Client: The target is a bacterial DUF2442 domain-containing protein: MMGTDEYVLVDVTDVRVLSRYVTELTFDDGSVKVIDLEDWLTGPDFGWLLEDYPAFCEVAVDSESGTIRFSNGAEFSPAGLYLAAKAAVPA

The starting antibody Fv is: VH: QVQLVQSGAEVKKPGASVKVSCKASGYTFTNYAINWMRQAPGQGLEWMGWIDPYDGNTKYADKFQGRVTFTLDTSISTAYMELSRLRSDDTAVYYCARSRVYYYRFDYWGQGTLVTVSS VL: DVVMTQSPLSLPVTLGQPASISCRSSQSLLYMPFFNVLHWYLQKPGQSPQLLIYKASNRASGVPDRFSGSGSGTDFTLKISRVEAEDVGVYYCMQALGTPPTFGQGTKLEIK

In silico complex, binder last:
């Protein structure tokens, strides 16, 4: 059991868009992970980003929330990102 | 901007109940738990529990189990804390604060609600 | 429940001088080998608490760099390099590794 009630207690500390919606995330446990966010861009909070790629590329870490945030204030769960993203492997 | 706005001060008699509201704005209400803390006059902070607006799940501190109930009105982004069978030692300022569920970093707090319990 | 012990409980400080507050936990707060789940809050007179430091050493947004946190395991320290009048209030450490999260007793910082 890691931390309280088996939840992952990590924060995102850096974000970088690699290609299209493929995004590199750095977490405060030292891990670097990659996720394709395209399928995550749904619903009223996120779906508009599929129609506004420059806005998607403005994604930034919000240190208060410990996750990535878009210009409309929408955020993904850092635990959700951590569990779904895959470890980056040097080329 | 993230903001939590609580209902006004209350004066209650022993044995009564009180219901404090906490209205959230500036963020996706269902992404964060609403935690409740209290602070008796001149004393430190005490965690009472949380409610998760995503699924309505709750966690109550053992001390308050059976006397406190957390509820929601998600249509107005508001959480409620009801404390029953009030005693004079329930006199305190009650705060709401947001966190992720089980990740207790309280980055934004309400302004506090003074509840006074006296005969 | 994890017990958090602060010292001193009262801290009179001369304006412009450094201040240091100690926080000790009854159990290690280390989450894996990576970070400690210990937060610091400041409650200024008549205000609600505000997050100051999270995970032992990270300043929250808008917190001046004269505030710093350090420590690991069970022993933690908050330092203010030069105390200003606006720093008056009660400082709380809080462990957030376990449920319930638990606060220290508070350290009241005053200008003498």
């Amino acid at each position: 059991m890691m931390g309280t009630d088996e939840y992952v207690l990590v924060d995102v500390t850096d974000v970088r868009v690699l290609s299209r919606y493929v995004t590199e995330l750095t977490f405060d446990d030292g891990s670097v992970k990659v996720i394709d966010l395209e399928d995550w861009l749904t619903g009223p909070d996120f779906g508009w980003l599929l129609e506004d790629y420059p806005a998607f590329c403005e994604v930034a870490v919000d240190s208060e929330s410990g996750t990535i945030r878009f210009s409309n204030g929408a955020e993904f769960s850092p635990a959700g990102l951590y569990l779904a993203a895959k470890a980056a492997v040097p080329a | 901007q993230v903001q939590l706005v609580q209902s006004g001060a209350e004066v209650k008699k022993p044995g009564a109940s009180v219901k404090v509201s906490c209205k959230a704005s500036g963020y996706t209400f269902t992404n964060y738990a609403i935690n409740w803390m209290r602070q008796a006059p001149g004393q430190g902070l005490e965690w009472m529990g949380w409610i998760d607006p995503y699924d309505g799940n709750t966690k109550y501190a053992d001390k308050f189990q059976g006397r406190v109930t957390f509820t929601l009105d998600t249509s107005i982004s508001t959480a409620y804390m009801e404390l029953s069978r009030l005693r004079s030692d329930d006199t305190a300022v009650y705060y709401c604060a947001r966190s992720r569920v089980y990740y207790y970093r309280f980055d934004y707090w309400g302004q506090g609600t003074l509840v006074t319990v006296s005969s | 429940d994890v017990v958090m012990t602060q010292s001193p409980l009262s801290l009179p400080v001369t304006l412009g001088q450094p201040a240091s507050i100690s926080c000790r936990s009854s159990q290690s707060l280390l989450y894996m080998p990576f970070f400690n789940v210990l937060h610091w809050y400041l409650q200024k007179p008549g205000q609600s608490p505000q997050l100051l430091i999270y995970k032992a050493s990270n300043r929250a947004s808008g917190v001046p760099d004269r505030f710093s946190g350090s420590g690991s395991g069970t022993d933690f320290t908050l330092k203010i390099s030069r105390v200003e009048a606006e720093d008056v209030g009660v400082y709380y450490c809080m462990q957030a590794l376990g449920t319930p999260p638990t606060f220290g007793q508070g350290t009241k910082l005053e200008i003498k």

Consultant: All structures and binding effects here are predicted by computation, not measured.

Client: Numbering each chain sequentially, VH Asp107 in CDR-H3 lies near the target's Glu64. Does Asp107 to Ser give better affinity than the starting design has?

Consultant: Yes, far better predicted affinity, so this becomes the running best. Serine touches and hydrogen-bonds to Glu64, which leaves VL Ser61 and gains a salt bridge with VH Arg98 and contact with VH Tyr108. Removing a repelling negative charge probably lets the glutamate settle there.

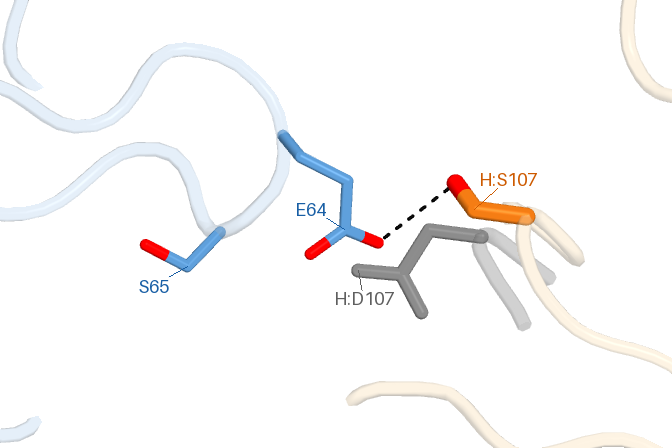
VH Asp107 to Ser beside target Glu64 and Ser65, with the old side chain gray, the new orange and the target blue. These views use one predicted model apiece and draw its polar contacts as dashes; the text counts only contacts that most of the models share.

Client: I'm considering ordering VH Asp55 to Thr, at a CDR-H2 position without steady target contact. Does it bind better or worse?

Consultant: Neither; predicted binding is about the same, so Asp55 stays. Threonine forms no lasting contact either.

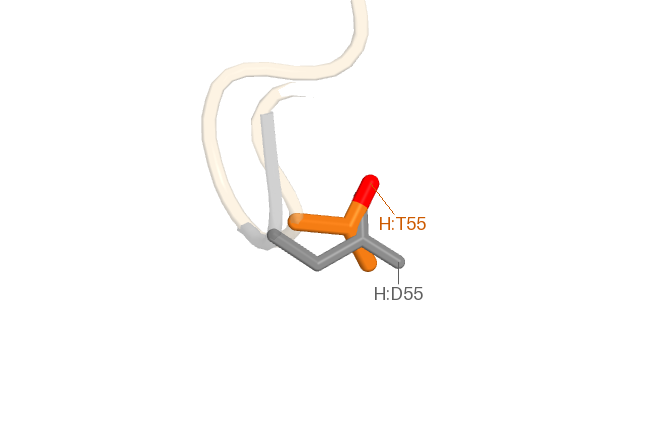
VH Asp55 to Thr, with no target residue close enough to draw.

Client: VH Arg100 in CDR-H3 pairs with target Asp11, hydrogen-bonds to Val10's backbone and rests against Pro78. Claim: Arg100 to Tyr makes a better binder. Agree or disagree?

Consultant: Disagree; it is predicted to bind worse. Tyrosine touches target Ser77 and Pro78 and bonds to Ser65's backbone, but the salt bridge goes, as does VH Tyr32's packing against target Glu75. The new contacts apparently cannot repay those losses.

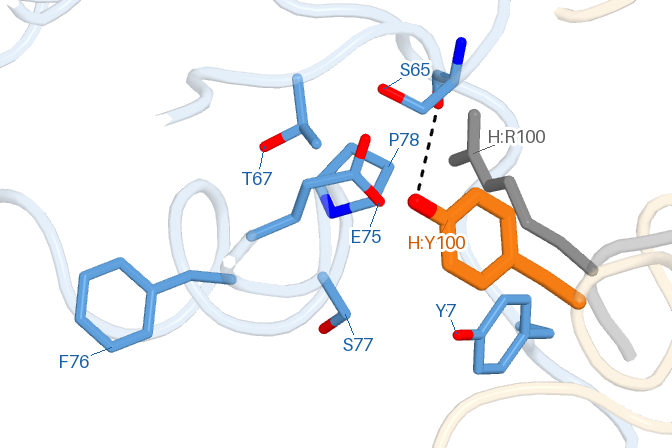
VH Arg100 to Tyr among target residues including Ser65, Glu75, Ser77 and Pro78.

Client: VH Asp52 in CDR-H2 has no stable target partner. Does Asp52 to Asn improve affinity?

Consultant: No, computed affinity is about equal, and Asp52 remains. Asparagine also finds no partner, suggesting this charge matters little.

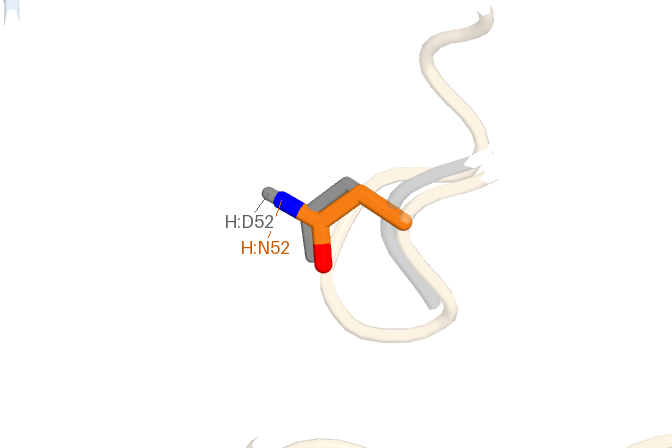
VH Asp52 to Asn, with no target residue in drawing range.

Client: VH Arg105 in CDR-H3 forms a salt bridge with target Asp11 and hydrogen bonds to the backbone of Ser63 and Glu64. If I order Arg105 to Asn, should I expect better or worse binding?

Consultant: Much worse; predicted binding drops sharply. Asparagine only grazes Glu64. It lacks the charge to pair with Asp11 and is probably too short to reach those backbone groups.

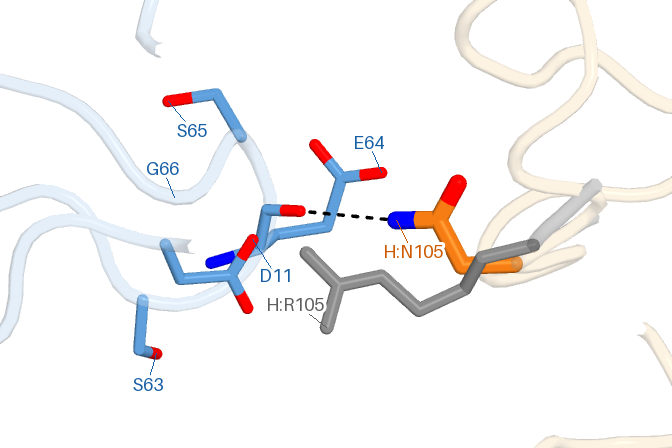
VH Arg105 to Asn with target Asp11 and Ser63 through Gly66.

Client: VH Tyr103 in CDR-H3 lies against target Leu9 and Asp11, hydrogen-bonding to the latter. Claim: Tyr103 to His beats the running best. Agree?

Consultant: Disagree; the prediction is about equal, so tyrosine stays. Histidine keeps the Leu9 contact and bonds to target Val8's backbone, so one hydrogen bond may substitute for another.

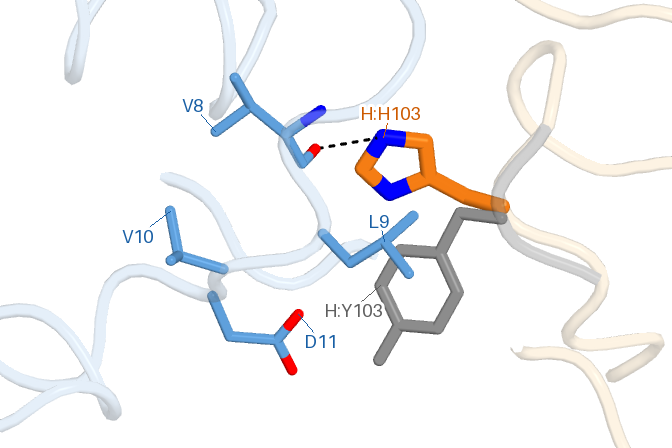
VH Tyr103 to His alongside target Val8 through Asp11.

Client: VL Met32 in CDR-L1 makes no steady target contact. Does Met32 to Asn give better affinity?

Consultant: Yes, better predicted affinity, and the change joins VH Ser107 in the running best. Asparagine makes no steady contact either, so the contacts don't explain the gain.

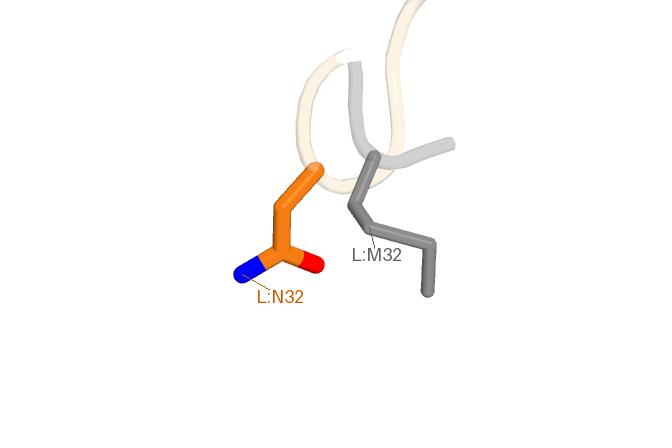
VL Met32 to Asn, with no target residue near enough to show.

Client: VH Arg98 in CDR-H3 pairs with target Glu64 but sits near the target's like-charged Arg69. I'm weighing an order for Arg98 to His. Better or worse?

Consultant: Worse; modelled binding falls steeply. Histidine has no lasting target contact. The salt bridge seems worth much more than any relief from repulsion.

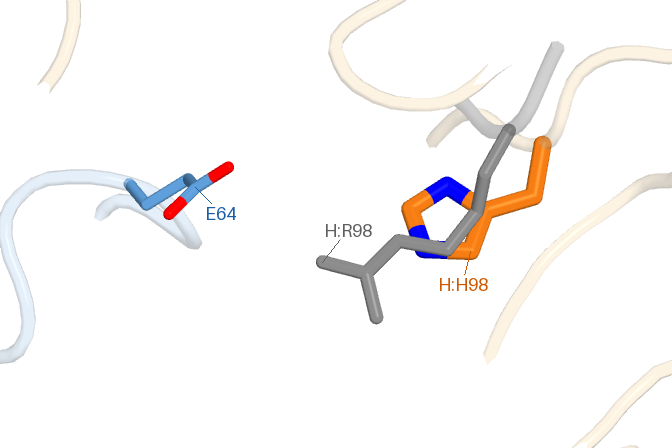
VH Arg98 to His with target Glu64.

Client: VH Tyr102 in CDR-H3 just brushes target Leu9. Claim: Tyr102 to Arg is an improvement. Agree or disagree?

Consultant: Disagree; expected binding is about equal, and the change is not kept. Arginine rests against target Tyr7 but forms no salt bridge, perhaps exchanging one minor contact for another.

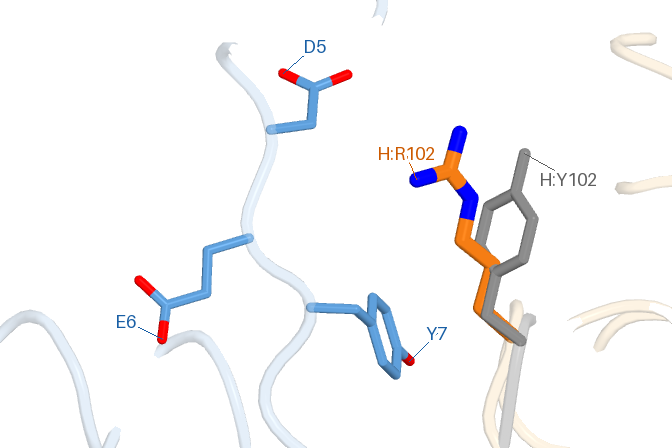
VH Tyr102 to Arg near target Asp5, Glu6 and Tyr7.

Client: VH Tyr108 in CDR-H3 leans on target Glu64. Does Tyr108 to Arg raise affinity?

Consultant: No, predicted affinity is about equal, leaving the running best unchanged. Arginine keeps that contact and adds a salt bridge to Glu64, while VH Arg100 loses its bond to target Val10's backbone. These may cancel, or Glu64 may gain little from a second positive partner.

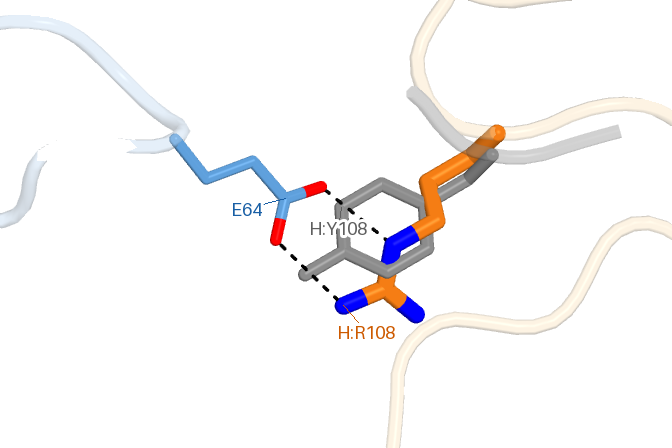
VH Tyr108 to Arg beside target Glu64.

Client: VH Tyr32 in CDR-H1 touches and hydrogen-bonds to target Glu75. Before I order Tyr32 to Asn, does that design bind better or worse?

Consultant: Worse; computed binding drops. Both interactions disappear, probably because asparagine, though polar, cannot reach as far.

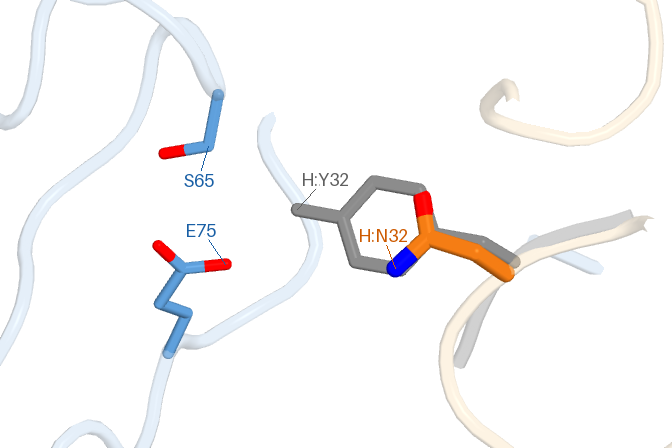
VH Tyr32 to Asn with target Ser65 and Glu75.

Client: Back to VH Tyr103, which contacts target Leu9 and hydrogen-bonds to Asp11. Claim: Tyr103 to Phe binds better than the running best. Agree?

Consultant: Disagree; it binds worse in the prediction. The ring lies against target Leu9 and Val10, but has no hydroxyl to bond with Asp11. Since histidine holds level, this position appears to favor a ring that can also hydrogen-bond.

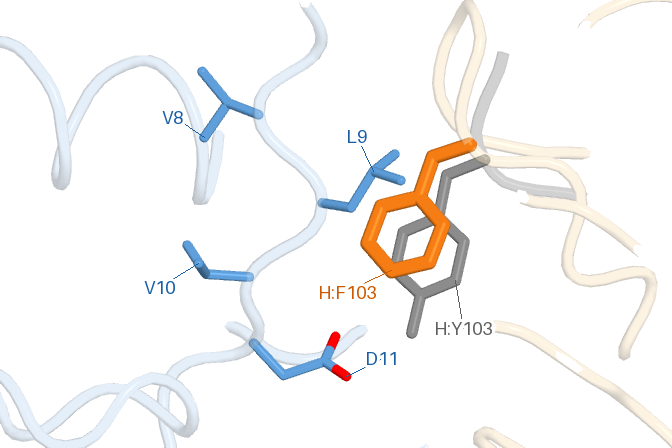
VH Tyr103 to Phe alongside target Val8 through Asp11.

Client: Does VH Tyr32 to Thr, replacing the ring and hydroxyl that meet target Glu75, give better affinity?

Consultant: No, far poorer predicted affinity. Like asparagine, threonine makes no steady contact, again suggesting that reach matters. The contacts don't explain why its penalty is larger.

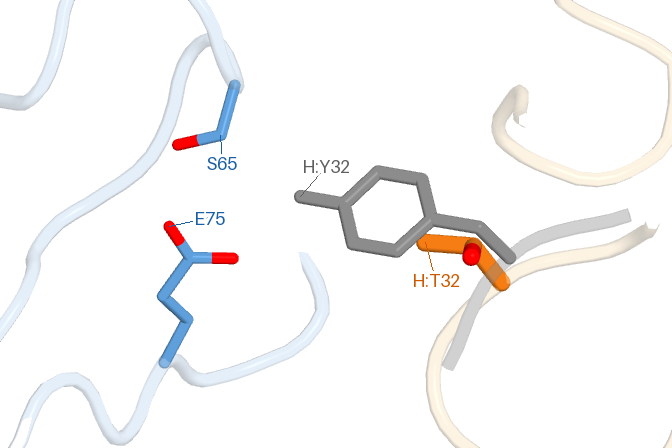
VH Tyr32 to Thr with target Ser65 and Glu75.

Client: VL Phe34 in CDR-L1 rests on target Asp29. I'm deciding whether to order Phe34 to Pro. Better or worse?

Consultant: Worse; predicted binding drops greatly. Proline only skims target Asp28. VL Tyr31 also loses its hydrogen bonds to the backbone of target Tyr7 and Leu9, although VH Arg100 gains one to target Val8's backbone. Besides removing an aromatic surface, rigid proline may reshape the loop.

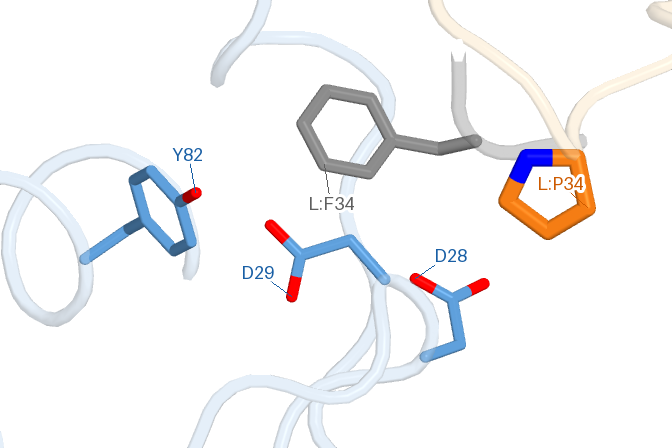
VL Phe34 to Pro near target Asp28, Asp29 and Tyr82.

Client: VL Lys55 in CDR-L2 forms salt bridges with target Asp11 and Asp28 and hydrogen-bonds to Leu9's backbone. Claim: Lys55 to Trp makes a better binder. Agree or disagree?

Consultant: Disagree; it is predicted to bind far worse. The complex cannot be modelled reliably, so its contacts are unknown. A bulky neutral ring probably suits a site between two carboxylates poorly.

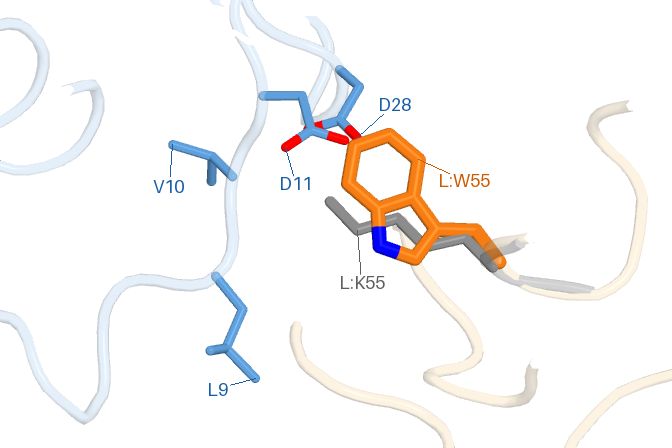
VL Lys55 to Trp laid onto the earlier design's pose, with target Leu9, Val10, Asp11 and Asp28.

Client: Does VL Lys55 to Tyr, at that same site by target Leu9, Asp11 and Asp28, improve affinity?

Consultant: No, computed affinity is far poorer, and again the binding arrangement is uncertain. Tyrosine can donate a hydrogen bond, but like tryptophan it adds bulk and removes the positive charge, either of which could be responsible.

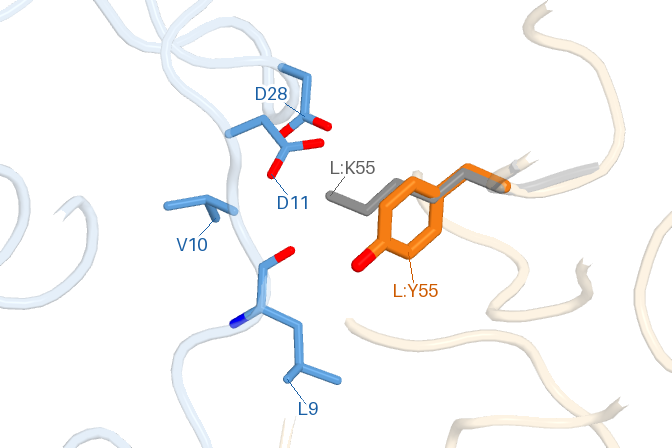
VL Lys55 to Tyr laid onto the earlier design's pose, with target Leu9, Val10, Asp11 and Asp28.

Client: Which design is best overall?

Consultant: The one combining VH Asp107 to Ser with VL Met32 to Asn. It is predicted to bind far better than the start, with a confidently modelled interface: VH: QVQLVQSGAEVKKPGASVKVSCKASGYTFTNYAINWMRQAPGQGLEWMGWIDPYDGNTKYADKFQGRVTFTLDTSISTAYMELSRLRSDDTAVYYCARSRVYYYRFSYWGQGTLVTVSS VL: DVVMTQSPLSLPVTLGQPASISCRSSQSLLYNPFFNVLHWYLQKPGQSPQLLIYKASNRASGVPDRFSGSGSGTDFTLKISRVEAEDVGVYYCMQALGTPPTFGQGTKLEIK

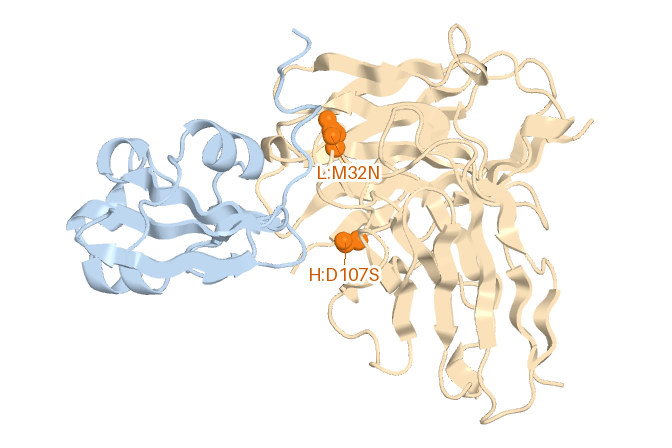
The whole final complex, with the target pale blue, the binder pale orange, and VH Ser107 and VL Asn32 as orange spheres.

Client: What does this target want from a binder?

Consultant: The predictions favor long, positive side chains facing its acidic loop residues: VL Lys55 at target Asp11 and Asp28, VH Arg100 and Arg105 at target Asp11, and VH Arg98 at target Glu64. Beside that glutamate, they prefer small, neutral serine at VH position 107.

They also favor rings that hydrogen-bond: VH Tyr32 against target Glu75, and tyrosine or histidine at VH position 103 by target Leu9. VL Tyr31, Phe34, Phe35 and Val37 cover the target's Leu9, Asp28 and Asp29 patch, though only Phe34 is varied here. Asparagine is preferred to methionine at VL position 32, for unclear reasons.

The predictions argue against a negative charge beside target Glu64, neutral replacements for those four positive residues, short side chains at VH position 32, phenylalanine at VH position 103 and proline at VL position 34. Extra positive charge is not automatically useful: neither arginine at VH position 102 or 108 nor removal of either CDR-H2 aspartate at 52 or 55 brings a predicted gain.